How can a small helical protein hold on to a surface where exposed hydrophobic groups lie among charged side chains and loops? It has to cover the nonpolar parts while offering partners to the polar groups that it takes away from water. That was the problem posed by a site on a putative zinc-binding protein from Pseudodesulfovibrio, and the binder was a minibinder of 87 residues.

The target sequence was: MAGDPKFAKLIFSCSGCADVGEIADQTARRLTRDGVGRMFCLASMAAGIEKKIKIAQDADKVLVMDGCPLDCASKTLAAADIPWTARLRMTDQGFDKGESPATPERIDLAADIARKAFES

The starting design was: SLNMSLSEMKRKTLELIINVLFAYNDDDLDEVAYEYYKELKKIKNLKELKKFLKKALKFLEKLAKKSPEHSEKYYKFKDFAMKVINS

In silico complex, binder last:
Amino acid sequence: MAGDPKFAKLIFSCSGCADVGEIADQTARRLTRDGVGRMFCLASMAAGIEKKIKIAQDADKVLVMDGCPLDCASKTLAAADIPWTARLRMTDQGFDKGESPATPERIDLAADIARKAFES
Amino acid sequence: SLNMSLSEMKRKTLELIINVLFAYNDDDLDEVAYEYYKELKKIKNLKELKKFLKKALKFLEKLAKKSPEHSEKYYKFKDFAMKVINS
Repeated sequence: MAGDPKFAKLIFSCSGCADVGEIADQTARRLTRDGVGRMFCLASMAAGIEKKIKIAQDADKVLVMDGCPLDCASKTLAAADIPWTARLRMTDQGFDKGESPATPERIDLAADIARKAFES
Repeated sequence: SLNMSLSEMKRKTLELIINVLFAYNDDDLDEVAYEYYKELKKIKNLKELKKFLKKALKFLEKLAKKSPEHSEKYYKFKDFAMKVINS
């Protein structure tokens, strides 16, 4: 039912330290530039910035993207009681840690995967 | 005439406001968008929506004049808002 307005589609990513984390980070920035969603600050969730946490908790949809199985972005959101509607881990998408430099081609592929997961 | 329900007008209003404000990549403007969302949720009739739209037009017009890089998004909002106000 198309009822009351819903706020926004928010995107959170891993910090990008590892190559697969960089893919997650750059994909989030790509989706933001393309108007698919708005990348939100993961660090502010971890730092306990209550005003921003409340905004994230009230989002229409949340996509969280981790680079590797440590799932730092997902765990950060869970600790702040921010539910997600879609979750990806780059190492589950055919990107092997240490062997996946964040080339434009890989970011294109990851963005297509993430867009489909987010909009489904 | 718009042939839109109040709920449809409220959703379209928020969509257009978010398109303007998120384009600036400014977390202060993200908070403004969230405050507008909270106000829109509380609107129960067309009269209240028209009042809200007049207020939002004032703010977004000032923003677009100061920082015109996204003015095309503002004008899309203005076009819709004026149709609602004049309905």

Structures and binding changes alike were computed, not measured, reflecting how a predictive model judged each variant's interface.

At the start, the binder's first helix lay along the target's N-terminal loop, around Pro5 and Phe7. Its second helix also covered Phe7 and reached the target's Arg38, on a strand, and Lys52, Ile55 and Asp58, on a helix. Each step mutated the running best and was compared with it.

The first step was R11F. Binder Arg11, in the first helix, had hydrogen-bonded to the backbone of target Ala2 and Gly3 and rested against Ala2 and Pro5. The variant ranked lower. Phenylalanine kept only the Pro5 contact, and its ring, unable to donate a hydrogen bond, was probably a poor partner for exposed backbone.

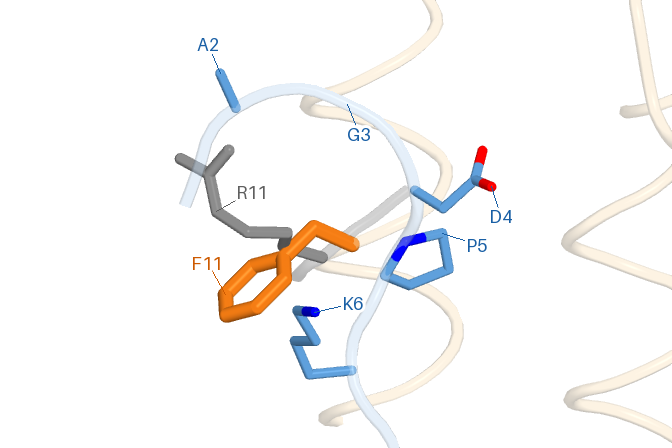
R11F beside target Ala2 to Lys6, with the old side chain in gray, the new one in orange and the target's residues in blue. Throughout, dashed lines are the polar contacts of just the one model drawn; the description keeps to bonds found in a majority of the models.

Next came D26N, in the loop between the binder's first two helices, where Asp26 had only grazed target Arg38. Computed binding went up, and this became the running best. Asn26 was just as peripheral, while elsewhere binder Lys10 lost its salt bridge to target Asp4 and binder Arg11 its hydrogen bond to Ala2. The contacts did not explain the gain.

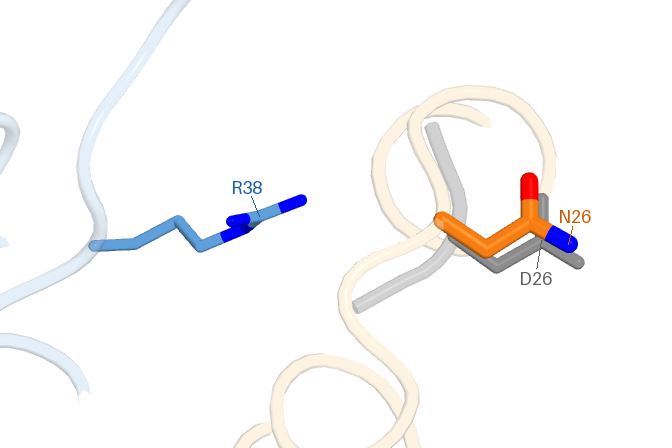
D26N with target Arg38.

The step S7W/F22L/K41E altered both helices. Binder Ser7 had lain against target Gly3, Phe22 against Ala8 and Arg38, and Lys41 just within reach of Pro5. The combination ranked lower. Trp7 settled on target Ala2, Leu22 kept Arg38 but not Ala8, and Glu41 found no lasting partner, although binder Ala33 gained contact with Phe7. Thinner packing at position 22 may have contributed, but the three effects could not be separated.

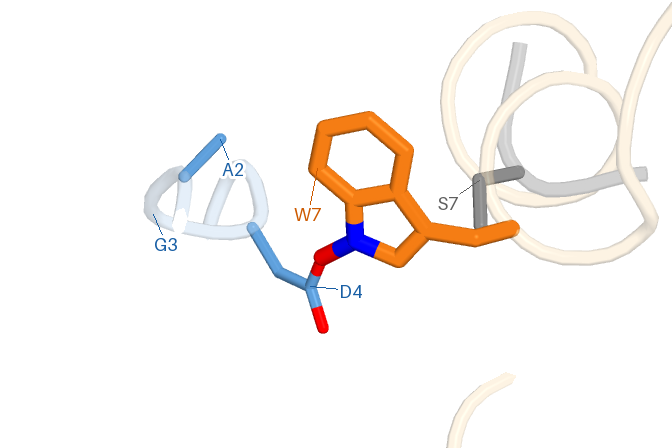
S7W with target Ala2, Gly3 and Asp4.

Y34I addressed the second helix, where binder Tyr34 had packed against target Phe7, Ile55 and Asp58 and hydrogen-bonded to Asp58. Computed binding fell sharply, and the binder could no longer be placed reliably. Isoleucine is hydrophobic too, but it presumably lacked the reach to bridge the target's loop and helix, and it had no hydroxyl to offer the aspartate.

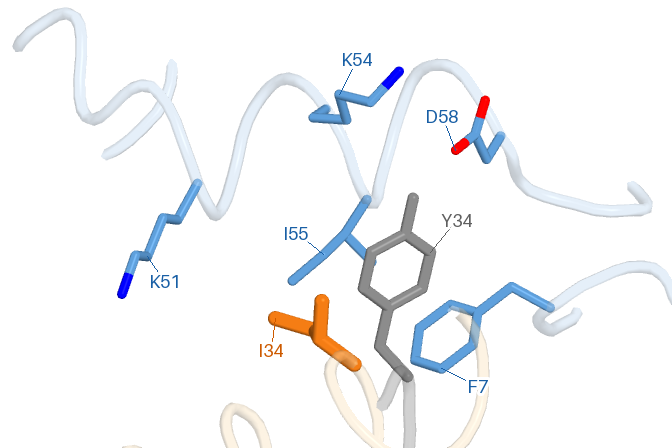
Y34I with target Phe7, Lys51, Lys54, Ile55 and Asp58.

R11Q returned to binder Arg11, which now touched target Pro5 and hydrogen-bonded to the Gly3 backbone. This design ranked higher and was carried forward. Gln11 packed against Pro5 and Lys6 and bonded to the Lys6 backbone, while binder Ser7 took over the bond to Gly3. Binder Leu14 and Tyr37 lost contact with Pro5 and Lys6, respectively. Set beside the phenylalanine result, this suggested that the position favored a hydrogen-bonding group, with the shorter, neutral amide fitting the loop better than arginine.

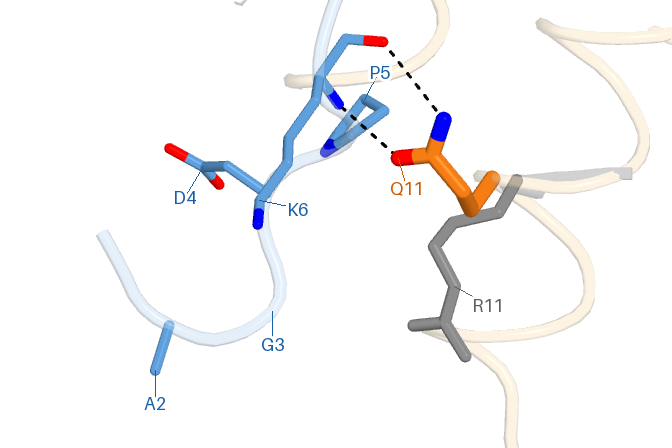
R11Q with target Ala2 to Lys6.

One residue earlier, K10R replaced a binder lysine that only brushed target Pro5. Computed binding held about level, and the running best stayed. Arg10 did hydrogen-bond to the backbone of target Gly3, but an exposed bond like this may do little more than replace one with water.

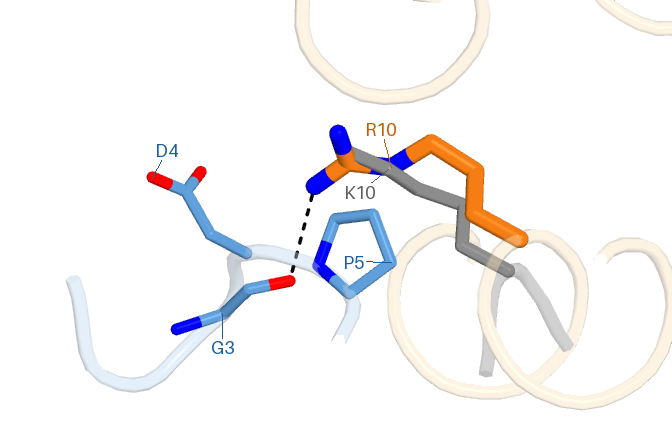
K10R with target Gly3, Asp4 and Pro5.

F22K changed the ring near the end of the binder's first helix that had rested on target Ala8 and Arg38. The variant ranked far lower. Lys22 made no persistent contact, binder Asn25 lost its hydrogen bond to Arg38, and binder Asp27 and Glu31 lost their salt bridges to target Lys52. Trading a packing surface for a positive charge near an arginine probably unsettled this whole end of the interface.

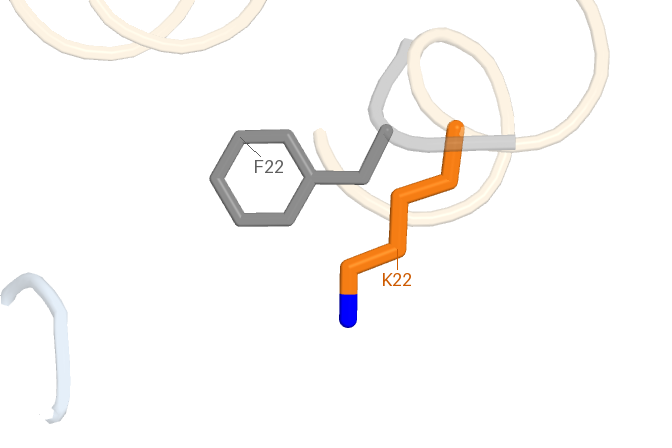
F22K, with the old binder laid onto the new pose and no target residue near enough to be drawn.

In the second helix, D30S replaced a binder aspartate that had formed a salt bridge with target Arg38 and leaned on Phe40. Computed binding went down. Ser30 merely skimmed target Phe40, Lys52 and Ile55, although binder Leu14 regained Pro5. The missing charge pair was the likeliest cause.

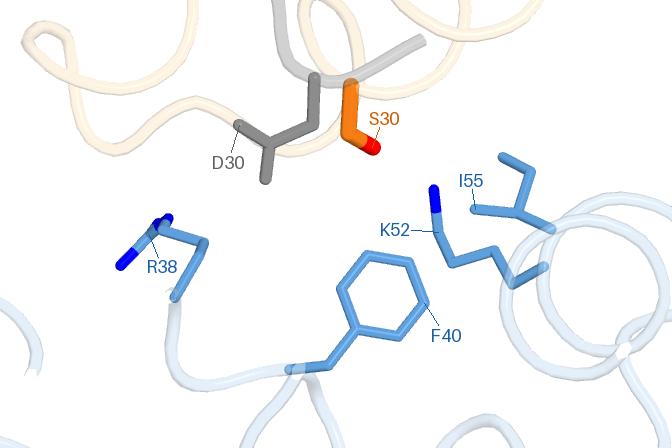
D30S with target Arg38, Phe40, Lys52 and Ile55.

F22Y added a hydroxyl to the binder ring lying on target Ala8 and Arg38. It ranked lower. Tyr22 kept both partners, and binder Leu14 again picked up Pro5, so the contacts gave no clear reason. The hydroxyl may have paid for leaving water without finding a new hydrogen bond.

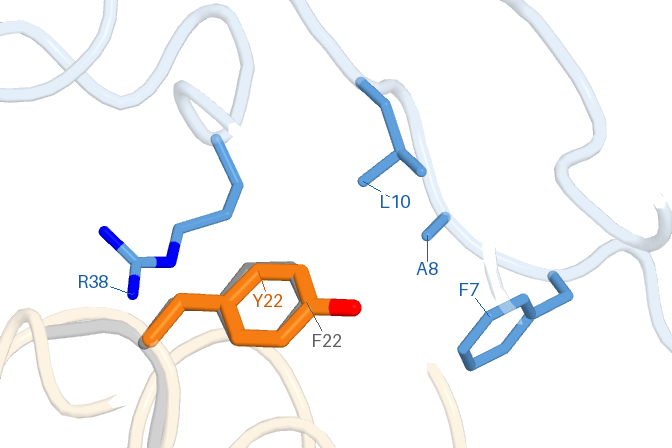
F22Y with target Phe7, Ala8, Leu10 and Arg38.

Then came S7D/N26D/Y37W. Binder Ser7 had bonded to the backbone of target Gly3, Asn26 had grazed Arg38, and Tyr37, in the second helix, had covered Pro5 and Phe7. The ranking was essentially unchanged, and the mutations were not kept. Asp7 touched Gly3 without the hydrogen bond, and Asp26 remained marginal. Trp37 kept the tyrosine's partners, reached Asp58 and bonded to the Pro5 backbone. Since this step undid the favorable D26N, a gain and a loss may have cancelled.

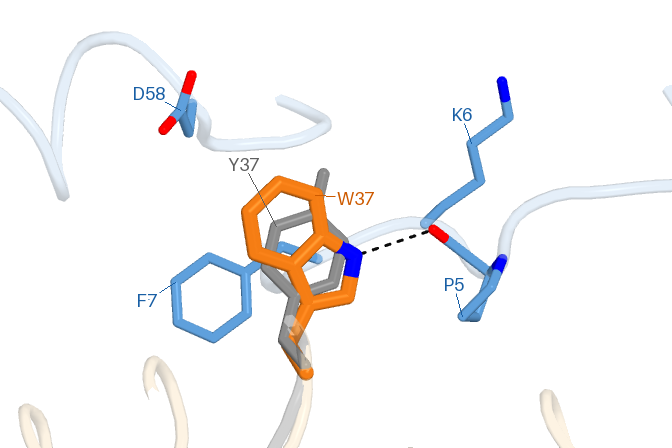
Y37W with target Pro5, Lys6, Phe7 and Asp58.

L14P fell in the middle of the binder's first helix, where Leu14 had lightly touched target Pro5, Lys6 and Phe7. Computed binding dropped. Pro14 packed against Pro5 and binder Tyr37 regained Lys6, but binder Gln11 lost its bond to the Lys6 backbone. Proline has no backbone NH to sustain a helix, so it probably distorted the segment carrying that glutamine.

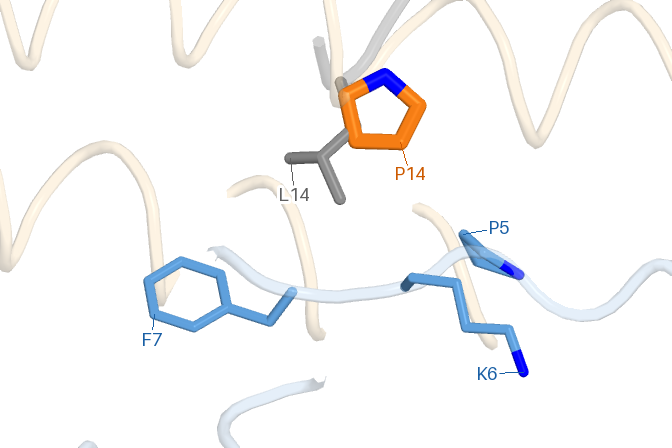
L14P with target Pro5, Lys6 and Phe7.

The step K10R/N25Q/Y37W involved binder Lys10, at the fringe of target Pro5; Asn25, a loop residue hydrogen-bonded to Arg38; and Tyr37, on Pro5 and Phe7. The result ranked higher and became the running best. Arg10 bonded to the Gly3 backbone, Gln25 exchanged Arg38 for packing on target Thr32, and Trp37 again spanned Pro5, Phe7 and Asp58 while bonding to the Pro5 backbone. An indole offers both a broad face and an NH donor, which plausibly suited this loop. Still, K10R alone had been neutral and neither other mutation was tested singly, so the credit belonged to the set.

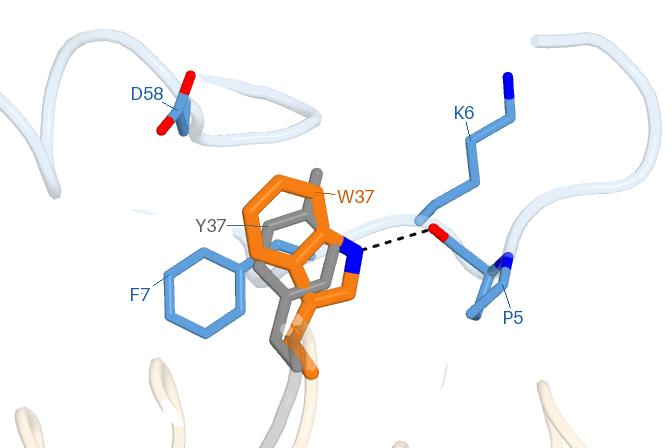
Y37W, made alongside K10R/N25Q, with target Pro5, Lys6, Phe7 and Asp58.

D30K reversed the charge of binder Asp30, which had packed against target Arg38 and Phe40 and paired with the arginine. Computed binding went down steeply, and no dependable arrangement of the complex emerged. The series made electrostatic sense: neutral serine had removed an attraction, and lysine probably added repulsion.

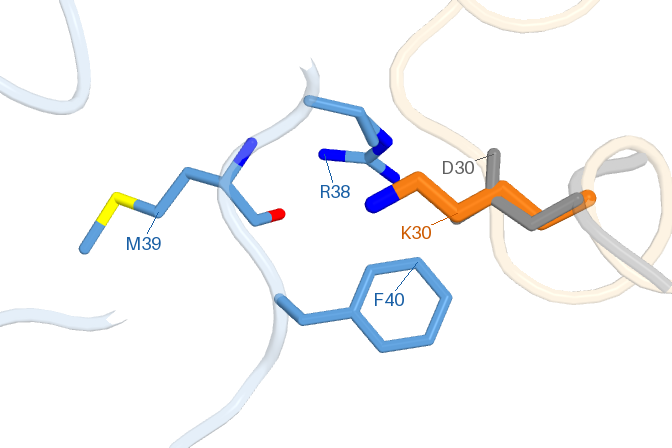
D30K, laid onto the earlier design's pose, with target Arg38, Met39 and Phe40.

N26F revisited the binder loop, where Asn26 had scarcely met target Arg38. This design ranked much lower. Phe26 was no more engaged, but its binder neighbors shifted: Gln25 left Thr32, Asp30 lost its packing on Arg38, and Glu31 lost its salt bridge to Lys52. New links from Asp27 and Asp30 to target Lys52 did not compensate. Position 26 seemed to act indirectly, perhaps through a loop shape that favored a small polar residue.

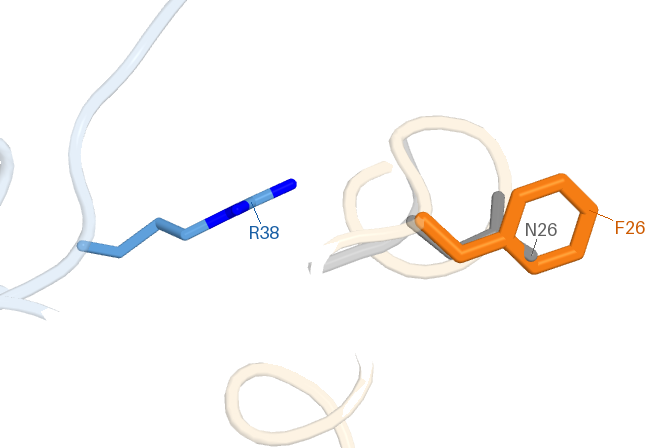
N26F with target Arg38.

W37R replaced the binder indole that had covered target Pro5, Phe7 and Asp58 and bonded to the Pro5 backbone. Computed binding declined. Arg37 kept the hydrogen bond but packed only against Phe7, even as binder Leu14 and Phe22 gained contacts with Pro5 and Phe7, respectively. A donor without the broad ring was apparently not enough.

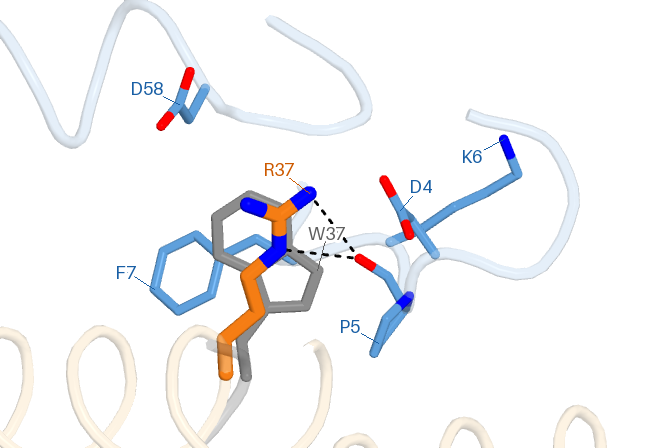
W37R with target Asp4 to Phe7 and Asp58.

A turn further along the second helix, K41W replaced a binder lysine lying against target Asp4 and Pro5. The variant ranked lower. Trp41 touched the same residues, leaving the loss without an obvious structural explanation. A positive, water-friendly side chain may simply have been a better neighbor for the aspartate.

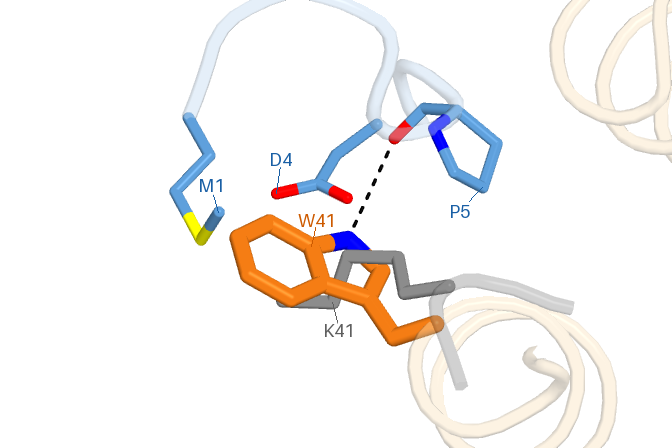
K41W with target Met1, Asp4 and Pro5.

In F22W/Q25H/E31D, the outgoing binder residues were Phe22, on target Ala8 and Arg38; Gln25, on Thr32; and Glu31, paired with Lys52. Computed binding went down. Trp22 extended to target Gly37, His25 only brushed Thr32 and Arg38, and Asp31 paired with both Lys51 and Lys52. Binder Asp27 gained a backbone hydrogen bond with Lys52, while Asp30 lost its packing on Arg38. The added contacts may have come at the expense of fit around that arginine, though no single mutation could be blamed.

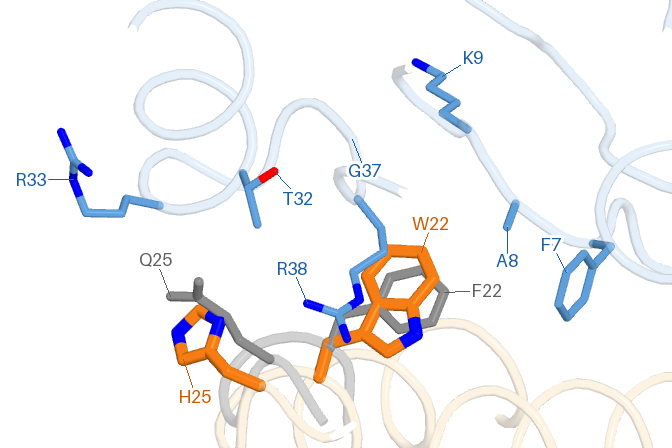
F22W/Q25H with target Phe7, Ala8, Lys9, Thr32, Arg33, Gly37 and Arg38.

Q25R/Y34V/W37H changed binder Gln25, which had rested on target Thr32, together with Tyr34 and Trp37, which had shared Phe7 and Asp58 and also touched Ile55 and Pro5, respectively. It ranked far lower, and its placement on the target was too uncertain to assign contacts. Losing Tyr34 could have been sufficient, as Y34I suggested, but the other mutations may have added to the damage.

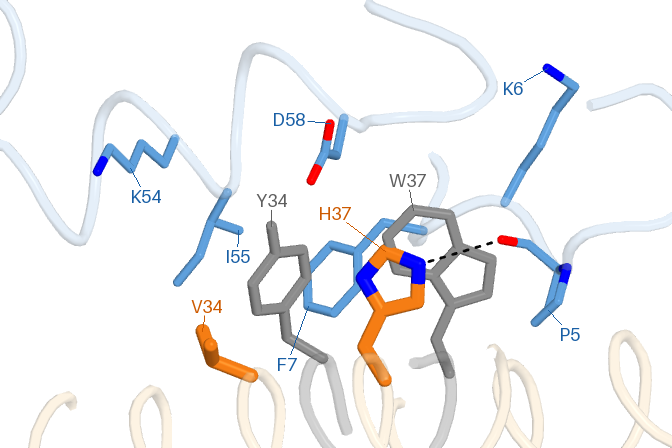
Y34V/W37H with target Pro5, Lys6, Phe7, Lys54, Ile55 and Asp58.

The overall best was therefore the design from the twelfth step, carrying K10R/R11Q/N25Q/D26N/Y37W. It ranked far higher than the start, and its interface was predicted with confidence.

Its sequence was: SLNMSLSEMRQKTLELIINVLFAYQNDDLDEVAYEYWKELKKIKNLKELKKFLKKALKFLEKLAKKSPEHSEKYYKFKDFAMKVINS

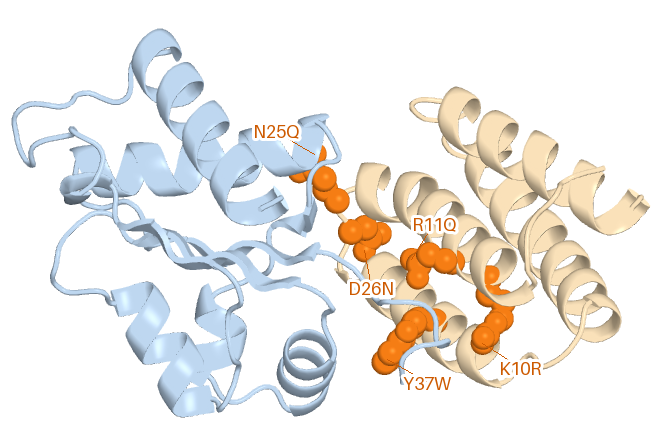
The whole final complex, with the target in pale blue, the binder in pale orange and the side chains that differ from the start as orange spheres.

So what did this target want from a binder? The predictions favored a cluster of large nonpolar surfaces around target Phe7: binder Tyr34, reaching Ile55 and bonding to Asp58, flanked by a broad aromatic at position 37 and by Ile18, which was never varied. Against target Ala8 and Arg38, they favored phenylalanine at binder position 22 over every alternative tried.

Around that core, they favored a carboxylate at binder position 30 for target Arg38, and the best design kept Asp27 and Glu31 facing Lys52. The target's N-terminal backbone was best met by hydrogen-bonding side chains, notably binder Gln11, with Ser7 and Arg10 alongside. Asparagine was preferred at binder position 26 and lysine at 41.

The predictions argued against positive charge at binder positions 22 and 30, a short branched residue at 34, proline at 14, and bulky aromatics at 11, 26 and 41. Extra contacts alone did not reliably raise computed binding, and a residue that hardly met the target could still change it greatly.